The target is Ribonuclease P protein component from Legionella pneumophila.

Target sequence: MFAFKKAQRLLKKNDFDFVFESAKKITTEDFIFLFRENKLGYARLGLALSKKMIAKAHDRNRIKRLLRESFRHTNLPAVDIIILARPGLAKKTNLGINTKLNKTWEKLTSCYGK

Starting antibody Fv, with heavy (HC) and light (LC) chains each numbered sequentially: VH: QVQLQESGPGLVKPSETLSLTCTVSGGSIFSASNSWTWIRQSPGKGLEWIGHITARGTTDYNPSLKSRLTISIDTSKTQFSLKLSSVTAADTAIYYCVRENVIEIEEIWGQGTMVTVSS VL: DIQMTQSPSSLSASVGDRVTITCQASQDIMDYFNWYQQKPGKAPKLLIYDTKFLETGVPSRFSGSGSGTDFTFTISSLQPEDIATYFCQHDFTPPSAFGGGTKVEIK

A model of the two together, with the target as the first chain:
């Protein structure tokens, strides 16, 4: 039911630049969410998890997997979303991260009348 | 390390156009994650947001200034600029240029330049 | 346009005191709200962004809280180097706006 299809990925520089140009922002303890309405009828996700914020590759891969799983299980408006890491994220548990992600998805959705 | 420096005339006559340039050094100016802002400060009005421009040229202006205001970016000179027409004494202030970055959540301010509107 | 009402306009406190400054927005701005410090002859410096998040290098004695229309800035233990004017700002929708400032002095 909740699939993460290739079309739902922000992969190219132009896709990221589209969001950066005119994004709304939600800042949490763990993440920064940048998002902008698209005209596709479905949400897309891009990740910008820097080595500066998450030094170890296995931590970056763990966090990427968490974010993608949370995204594909959430019913979202038609927005392009970029997620940035904040300092200290790698030290946090998967449960703690996922709980805050669910609250953040709700806040993001409320920007579009839900 | 990015640095910003305002430049332009310190004295402008009433009814003329105030023109300022912000020169950017020590980093990339043209990343889509940057936006470039003008803010002024006067004893009468305190800190006042003037407007901003993105790397792609999209602008937002303070409605109180919009009819007299142009903000532009010059990619060939690594600069962005402010033009404010028909100035009065109310436009006397310290003018700051500011770089904002959505990825780094970082604000970098110039030192400010004093502009006096006087005959 | 959204107005920011900041109080007090000035205060005087002793080293080690808890200092509190408030700011009220004329409408709901969610958490798109910042605090700045300005020392004489210097540009303003961002201390706290999005209500409660400290900018890099800002000491932990500084904190922010609130949401919607009512926001609070706190220095838990005032230090001599904290003598400055403090400004609130919303960044919810253009135009952004600043509060009138609070001048903080040591007794």
């Amino acid at each position: 039911m909740f699939a993460f299809k290739k079309a739902q990925r922000l992969l190219k520089k132009n896709d990221f630049d589209f969001v950066f140009e005119s994004a709304k922002k939600i800042t949490t303890e763990d993440f920064i969410f940048l998002f902008r309405e698209n005209k596709l009828g479905y949400a897309r996700l891009g990740l910008a998890l820097s080595k500066k914020m998450i030094a170890k590759a296995h931590d970056r891969n763990r966090i990427k997997r968490l974010l993608r799983e949370s995204f594909r299980h959430t019913n979202l408006p038609a927005v392009d979303i970029i997620i940035l890491a904040r300092p200290g994220l790698a030290k946090k548990t998967n449960l703690g991260i996922n709980t805050k992600l669910n609250k953040t998805w709700e806040k993001l959705t409320s920007c579009y009348g839900k | 390390q990015v640095q910003l420096q305002e430049s332009g005339p310190g004295l402008v006559k009433p009814s003329e156009t105030l023109s300022l340039t912000c020169t950017v050094s020590g980093g990339s100016i043209f990343s889509a994650s940057n936006s470039w802002t003008w803010i002024r400060q006067s004893p009468g009005k305190g800190l006042e947001w003037i407007g901003h421009i993105t790397a792609r040229g999209t602008t937002d202006y303070n409605p109180s200034l919009k009819s007299r205001l142009t903000i532009s970016i010059d990619t060939s000179k690594t600069q962005f600029s402010l033009k404010l027409s028909s100035v009065t004494a109310a436009d006397t202030a310290i003018y700051y240029c500011v770089r904002e970055n959505v990825i780094e959540i970082e604000e970098i301010w110039g030192q400010g330049t004093m502009v006096t509107v006087s005959s | 346009d959204i107005q920011m009402t900041q109080s007090p306009s000035s205060l005087s406190a002793s080293v080690g005191d808890r200092v509190t400054i408030t700011c009220q927005a004329s409408q709901d701005i969610m958490d798109y709200f910042n605090w700045y410090q300005q020392k004489p002859g210097k540009a303003p410096k961002l201390l706290i962004y999005d209500t409660k998040f400290l900018e890099t290098g800002v000491p932990s004695r500084f904190s922010g809280s609130g949401s919607g229309t009512d926001f609070t800035f706190t220095i838990s233990s005032l230090q001599p180097e904290d003598i400055a004017t403090y400004f609130c700002q919303h960044d919810f929708t253009p135009p952004s706006a600043f509060g009138g400032g609070t001048k903080v002095e040591i007794k």

Every structure and binding outcome here is predicted from a model of the complex, not measured.

## Step 1: CDR-H1 and the LC framework

Q: What is the verdict on HC Ser33Phe with LC Tyr49Trp: a help, a hindrance, or neither?

A: A large predicted hindrance. HC Ser33 grazes target Phe20, and LC Tyr49 hydrogen-bonds to target Arg86. Both replacements add bulk and remove a hydroxyl, but the variant has no reliable pose to show what matters. The starting sequence remains the working design.

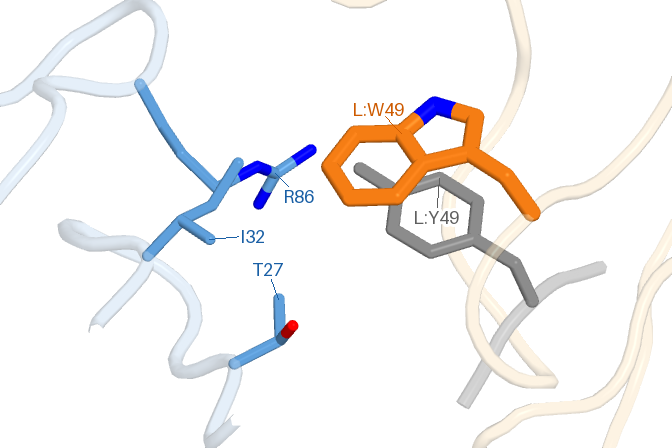
LC Tyr49Trp beside target Thr27, Ile32 and Arg86, with the old side chain gray, the new one orange and target residues blue. Dashes in these pictures mark polar contacts in a single prediction; the description keeps to bonds found in a majority of the models.

## Step 2: CDR-H1 and CDR-H2

Q: Is HC Ser33Arg with HC Arg56Met worth synthesizing for tighter binding?

A: No, it is predicted to bind far worse and is dropped. A long, charged side chain replaces the serine beside target Phe20, while HC Arg56, which rests against acidic target Glu21, loses its charge. Either could hurt, and the new binding geometry is uncertain.

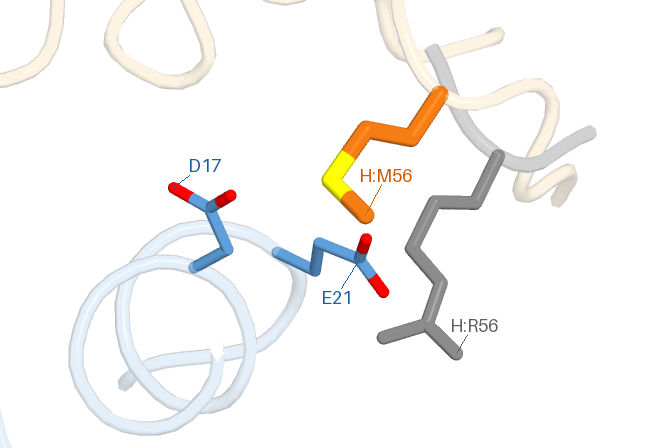
HC Arg56Met near target Asp17 and Glu21.

## Step 3: CDR-H1 and CDR-H3

Q: Could HC Ser35Arg with HC Ile105Ser boost binding?

A: Yes, predicted binding improves, and both join the working design. HC Ser35 has no lasting contact, whereas arginine lies against target Glu21 and hydrogen-bonds to the backbone of Phe20 and Glu21. HC Arg56 also gains a hydrogen bond to target Asn14. Arginine's reach plausibly outweighs the loss of HC Ile105's packing against target Ile32, which serine does not replace.

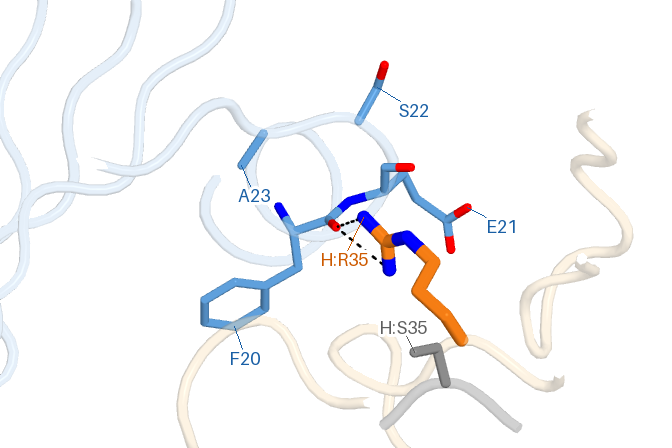
HC Ser35Arg alongside target Phe20, Glu21, Ser22 and Ala23.

## Step 4: CDR-H1 and CDR-H3

Q: Briefly, what do HC Ala32His and HC Val102Gln do to binding?

A: They impair it severely in the prediction, so neither stays. HC Ala32 fits against target Asp17 and Phe20, and HC Val102 against target Leu34. Histidine may be too large, or glutamine too polar for a leucine neighbor, though the variant cannot be placed with confidence.

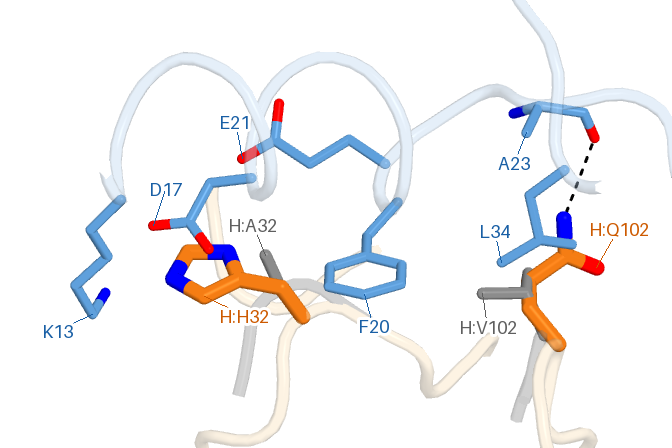
HC Ala32His and HC Val102Gln with target Lys13, Asp17, Phe20, Glu21, Ala23 and Leu34.

## Step 5: CDR-H1 and CDR-L2

Q: Do HC Arg35Asp and LC Asp50Lys help, hinder, or neither?

A: They are predicted to hinder greatly and are discarded. HC Arg35 donates hydrogen bonds to the target backbone, which aspartate cannot do. LC Asp50 salt-bridges target Lys25 and hydrogen-bonds to Thr27, so a lysine would face a like charge. No dependable pose emerges, and either charge reversal could be responsible.

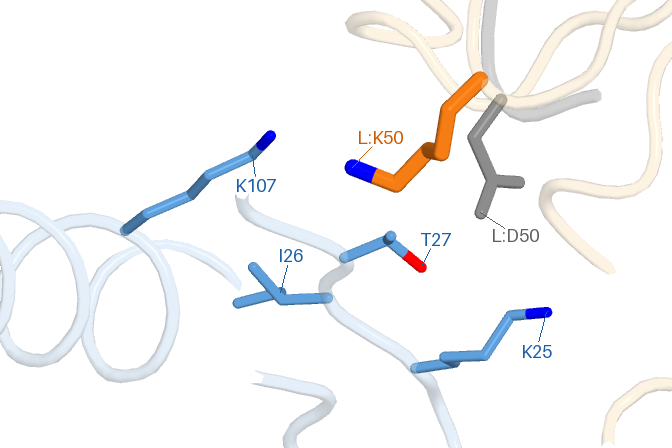
LC Asp50Lys, laid onto the earlier design's pose, with target Lys25, Ile26, Thr27 and Lys107.

## Step 6: CDR-H1 and CDR-H2

Q: Is the HC Ser33Asp, HC Thr54Asp variant worth making?

A: No, its computed binding is far worse, and the working design stands. HC Ser33 brushes target Phe20, while HC Thr54 touches and hydrogen-bonds to target Glu21. Negative charges probably sit poorly beside an aromatic ring and a glutamate, although there is no trustworthy pose to confirm this.

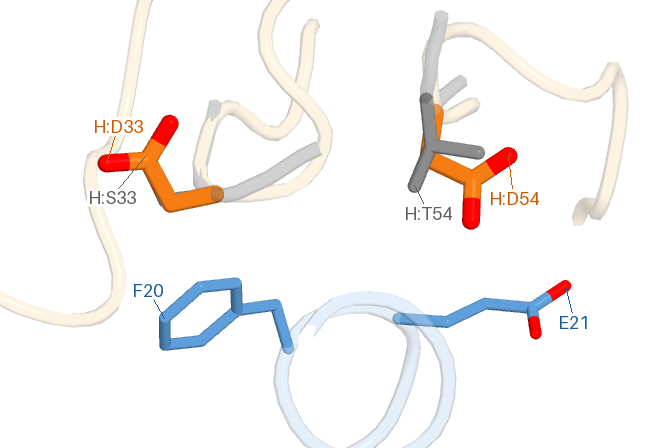
HC Thr54Asp and HC Ser33Asp near target Phe20 and Glu21.

## Step 7: CDR-H1 and CDR-H2

Q: Could HC Ser33Thr with HC Thr58Ile strengthen binding?

A: No, binding is expected to stay about level, and neither is kept. HC Thr33 meets target Phe20 more fully than serine does, but HC Ile58 gives up a hydrogen bond to target Glu21, as does HC Thr54. HC Arg56 trades its bonds with target Asn14 and Asp17 for a salt bridge to Glu21. Gains and losses seem to cancel.

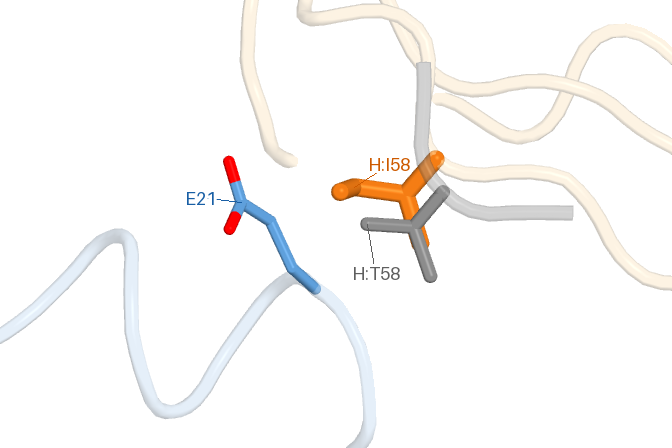
HC Thr58Ile next to target Glu21.

## Step 8: CDR-H1 and CDR-H2

Q: In short, how do HC Ala32Ser and HC Thr54Leu affect binding?

A: They have little predicted effect and are left out. Where alanine touches target Asp17 and Phe20, HC Ser32 leans on Asp17 and hydrogen-bonds to it. HC Leu54 keeps threonine's packing against target Glu21 without the hydrogen bond, and HC Thr58 loses its bond too. HC Arg56 again switches from target Asn14 and Asp17 to Glu21, perhaps compensating.

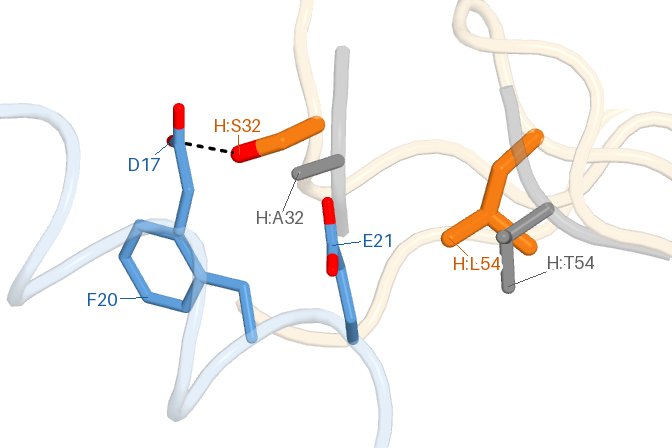
HC Ala32Ser and HC Thr54Leu with target Asp17, Phe20 and Glu21.

## Step 9: CDR-H1 and CDR-H2

Q: What is the verdict on HC Arg35Trp with HC Arg56Phe?

A: A major hindrance to modeled binding, so both arginines stay. HC Arg35 holds the target backbone, while HC Arg56 hydrogen-bonds to target Asn14 and salt-bridges Asp17. The variant finds no convincing pose, possibly because aromatic rings supply bulk without arginine's charge or flexible hydrogen bonding.

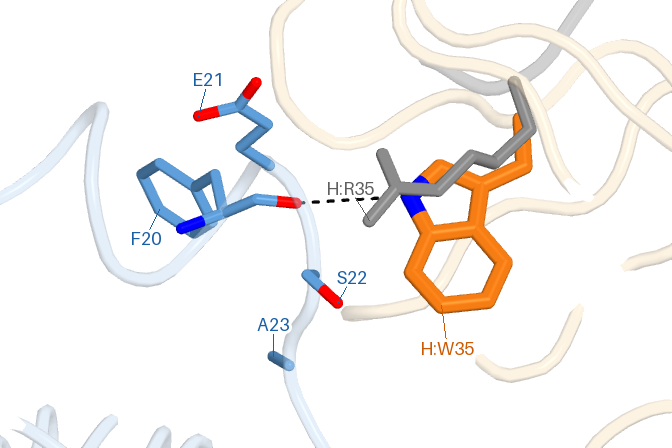
HC Arg35Trp beside target Phe20, Glu21, Ser22 and Ala23.

## Step 10: The LC framework and CDR-L2

Q: Is LC Tyr49Asp with LC Asp50Tyr worth synthesizing?

A: Probably not; predicted binding is about the same, and the pair is set aside. The salt bridge to target Lys25 passes from LC Asp50 to LC Asp49, replacing that position's hydrogen bond to target Arg86. LC Tyr50 covers target Ile26 and Thr27 and hydrogen-bonds to Lys107 instead of Thr27. Elsewhere, target Glu21 gains a salt bridge with HC Arg56 and loses its hydrogen bond with HC Thr54. Keeping an acid near target Lys25 may make the exchange tolerable.

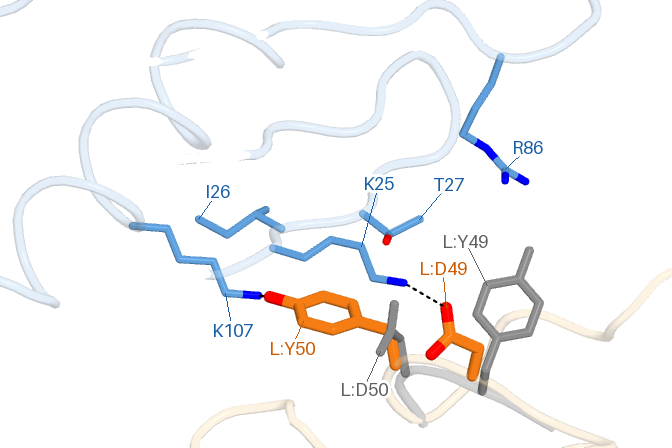
LC Asp50Tyr and LC Tyr49Asp with target Lys25, Ile26, Thr27, Arg86 and Lys107.

## Step 11: CDR-H2 and CDR-L1

Q: Could HC Thr54Val with LC Tyr32Leu tighten binding?

A: Yes, computed binding improves, and both are carried forward. HC Val54 still rests on target Glu21, and LC Leu32 on target Lys25, but the old hydrogen bonds to Glu21 and the Lys25 backbone disappear. Target Glu21 also loses its bond with HC Thr58 and gains a salt bridge with HC Arg56. Similar shifts accompany level outcomes earlier, so the contacts do not fully explain this gain.

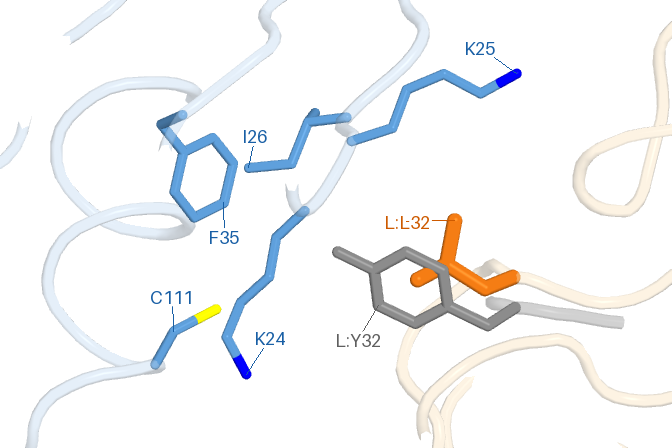
LC Tyr32Leu among target Lys24, Lys25, Ile26, Phe35 and Cys111.

## Step 12: Within CDR-H1

Q: Briefly, what do HC Ser33Thr and HC Arg35Thr do to binding?

A: They impair it in the model and are not retained. HC Thr33 contacts target Phe20 just as serine now does. HC Thr35 loses arginine's hold on target Phe20 and Glu21, and HC Arg56 lets go of target Asn14. Since HC Ser33Thr appears tolerated in step 7, losing the arginine is the likelier cause.

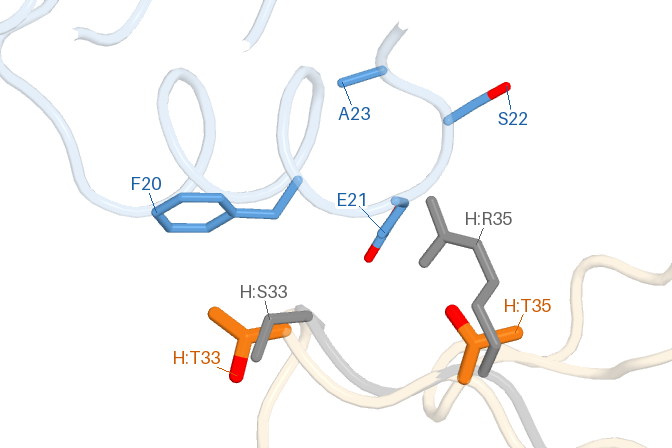
HC Arg35Thr and HC Ser33Thr with target Phe20, Glu21, Ser22 and Ala23.

## Step 13: CDR-H1 and CDR-H3

Q: Is HC Arg35Asn with HC Ile103Leu a help, a hindrance, or neither?

A: A large predicted hindrance, leaving the working design unchanged. Asparagine can donate hydrogen bonds but is probably too short to reach the target backbone as HC Arg35 does. Leucine's different branching may also disturb HC Ile103's fit against target Phe20 and Leu84. The variant's placement is too uncertain to tell.

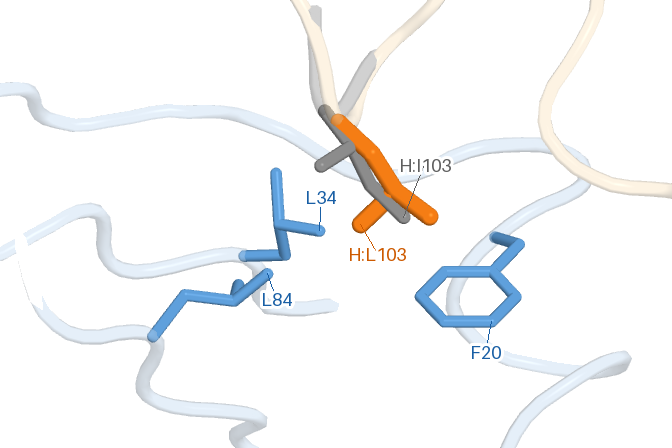
HC Ile103Leu near target Phe20, Leu34 and Leu84.

## Step 14: CDR-H2 and CDR-L2

Q: Is HC Arg56Leu with LC Asp50Trp worth making for tighter binding?

A: No, it is expected to bind far worse and is dropped. The binder adopts a different pose, with HC Leu56 against target Asp17 and Glu21, and LC Trp50 against target Ile32 and Arg86. That packing apparently cannot replace the old salt bridges to target Glu21 and Lys25 and hydrogen bonds to Asn14 and Thr27.

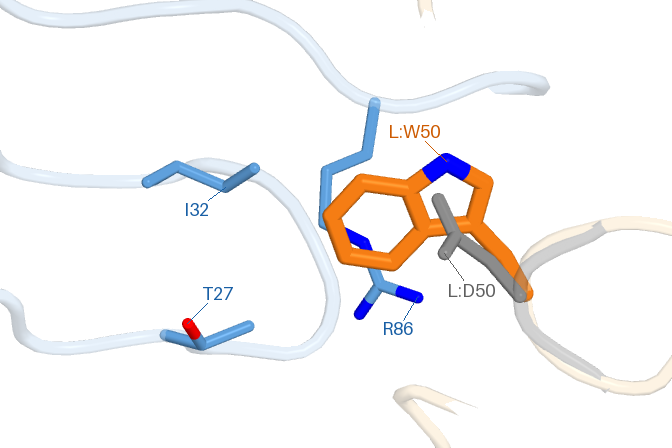
LC Asp50Trp with target Thr27, Ile32 and Arg86, the old binder laid onto the new pose.

## Step 15: CDR-H3 and CDR-L1

Q: Could HC Ile103Val with LC Leu32Met boost binding?

A: Yes, a boost is predicted, and both enter the working design. The smaller HC Val103 retains contact with target Phe20 and Leu84. LC Met32 lies against target Lys24 rather than Lys25, and LC Phe92 joins it there. Flexible methionine may suit the hydrocarbon stretch of that lysine, though the two replacements' effects cannot be separated.

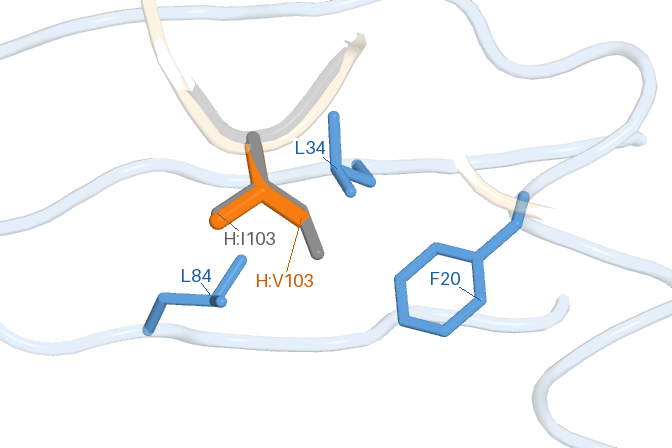
HC Ile103Val near target Phe20, Leu34 and Leu84.

## Step 16: CDR-H1 and CDR-H3

Q: In short, how do HC Ala32Lys and HC Val103Met affect binding?

A: They sharply impair predicted binding, so neither stays. Where alanine nestles against target Asp17 and Phe20, HC Lys32 salt-bridges Asp17 but approaches the like charge of target Lys13. HC Met103 still meets target Phe20 and Leu84. Repulsion or crowding may explain the losses nearby: HC Arg35's hydrogen bond to target Phe20, HC Val54's packing against Glu21 and HC Arg56's bond to Asn14.

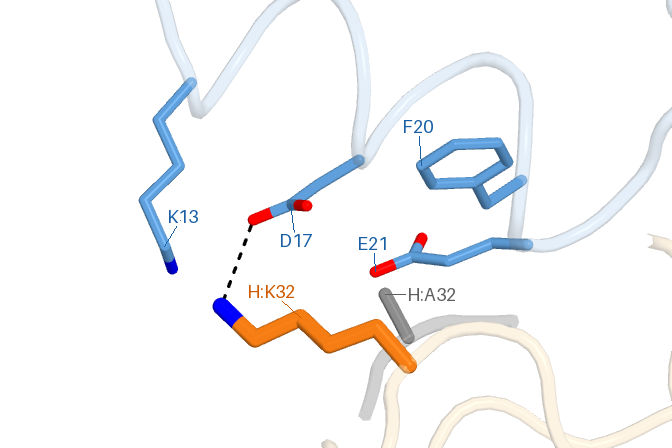
HC Ala32Lys among target Lys13, Asp17, Phe20 and Glu21.

## Step 17: CDR-H2 and CDR-H3

Q: What is the verdict on HC Thr58Leu with HC Asn101Asp?

A: A predicted help, and both are kept. HC Thr58 only skims target Glu21, and leucine extends that light touch to target Ser22 and Arg36. Neither residue at HC 101 has a steady contact, so the benefit may be indirect. HC Ser105 gains a hydrogen bond to target Lys25, LC Met30 settles against target Ser110, and LC Asp31 against target Lys107, while HC Val102 leaves target Phe20.

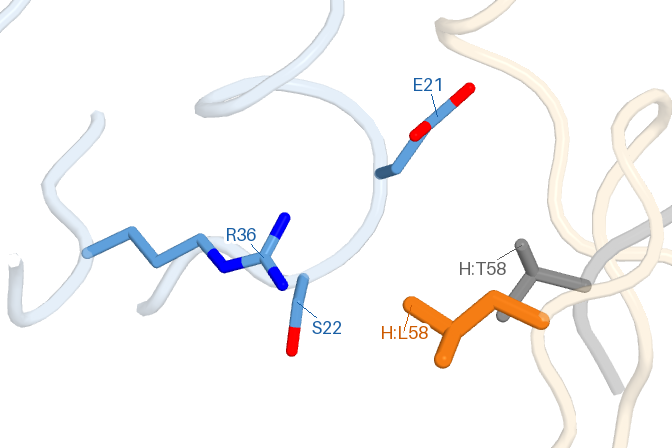
HC Thr58Leu beside target Glu21, Ser22 and Arg36.

## Step 18: CDR-H2 and CDR-L1

Q: Is HC Asp60Glu with LC Met32Tyr worth synthesizing?

A: No, it is predicted to bind worse and is not adopted. HC 60 has no stable target contact either way. LC Tyr32 gives up methionine's contact with target Lys24 and regains its packing and backbone hydrogen bond at Lys25. LC Met30 shifts from target Ser110 to Lys107, where LC Asp31 loses its packing. The restored hydrogen bond may not repay that rearrangement.

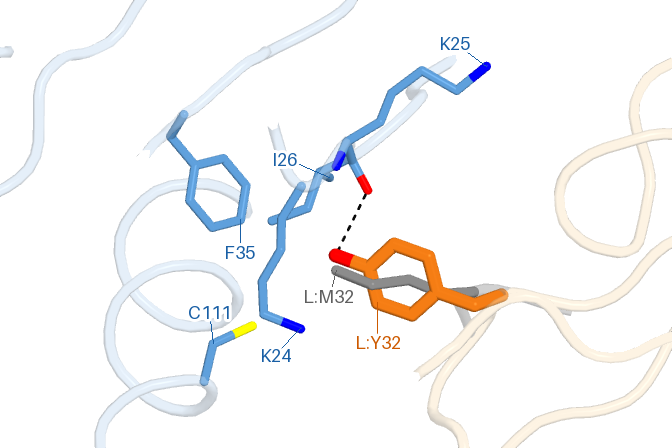
LC Met32Tyr among target Lys24, Lys25, Ile26, Phe35 and Cys111.

## The resulting design

The best design comes from step 17 and is predicted to bind far better than the start, with a confidently modeled interface. It carries HC Ser35Arg, Thr54Val, Thr58Leu, Asn101Asp, Ile103Val and Ile105Ser, plus LC Tyr32Met.

Final sequence: VH: QVQLQESGPGLVKPSETLSLTCTVSGGSIFSASNRWTWIRQSPGKGLEWIGHIVARGLTDYNPSLKSRLTISIDTSKTQFSLKLSSVTAADTAIYYCVREDVVESEEIWGQGTMVTVSS VL: DIQMTQSPSSLSASVGDRVTITCQASQDIMDMFNWYQQKPGKAPKLLIYDTKFLETGVPSRFSGSGSGTDFTFTISSLQPEDIATYFCQHDFTPPSAFGGGTKVEIK

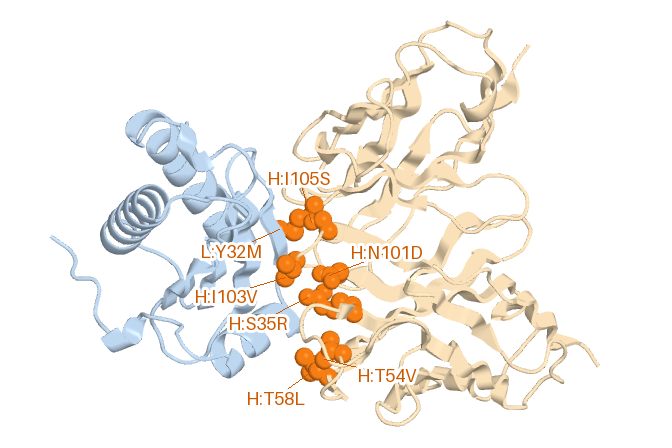
The whole final complex, with the target pale blue, the binder pale orange and side chains that differ from the start as orange spheres.

## What this target wants

Replacements come in pairs throughout, so preferences at single positions are inferences. On the heavy chain, the predictions favor long, positive hydrogen-bond donors. HC Arg35 reaches the backbone of target Phe20, Glu21 and Ala23, and HC Arg56 engages target Asn14 and Glu21. Around them, compact nonpolar residues fit: HC Ala32 against target Asp17 and Phe20, HC Val54 against Glu21, HC Val102 against Leu34 and HC Val103 against Phe20. HC Ser105 adds a hydrogen bond to target Lys25.

On the light chain, the predictions favor acids facing the target's lysines, LC Asp50 at Lys25 and LC Asp31 at Lys107. Nonpolar side chains surround these pairs: LC Met32 and LC Phe92 on target Lys24, LC Met30 on target Ser110 and Cys111, and LC Phe53 on target Thr27, Thr28 and Arg86.

The predictions argue against replacing either arginine, adding bulk or charge at HC 32 or 33, placing an acid at HC 54, or leaving target Lys25 without an acidic partner. They do not require every hydrogen bond to survive: at HC 54, HC 58 and LC 32, the favored design trades hydroxyl-bearing side chains for nonpolar ones.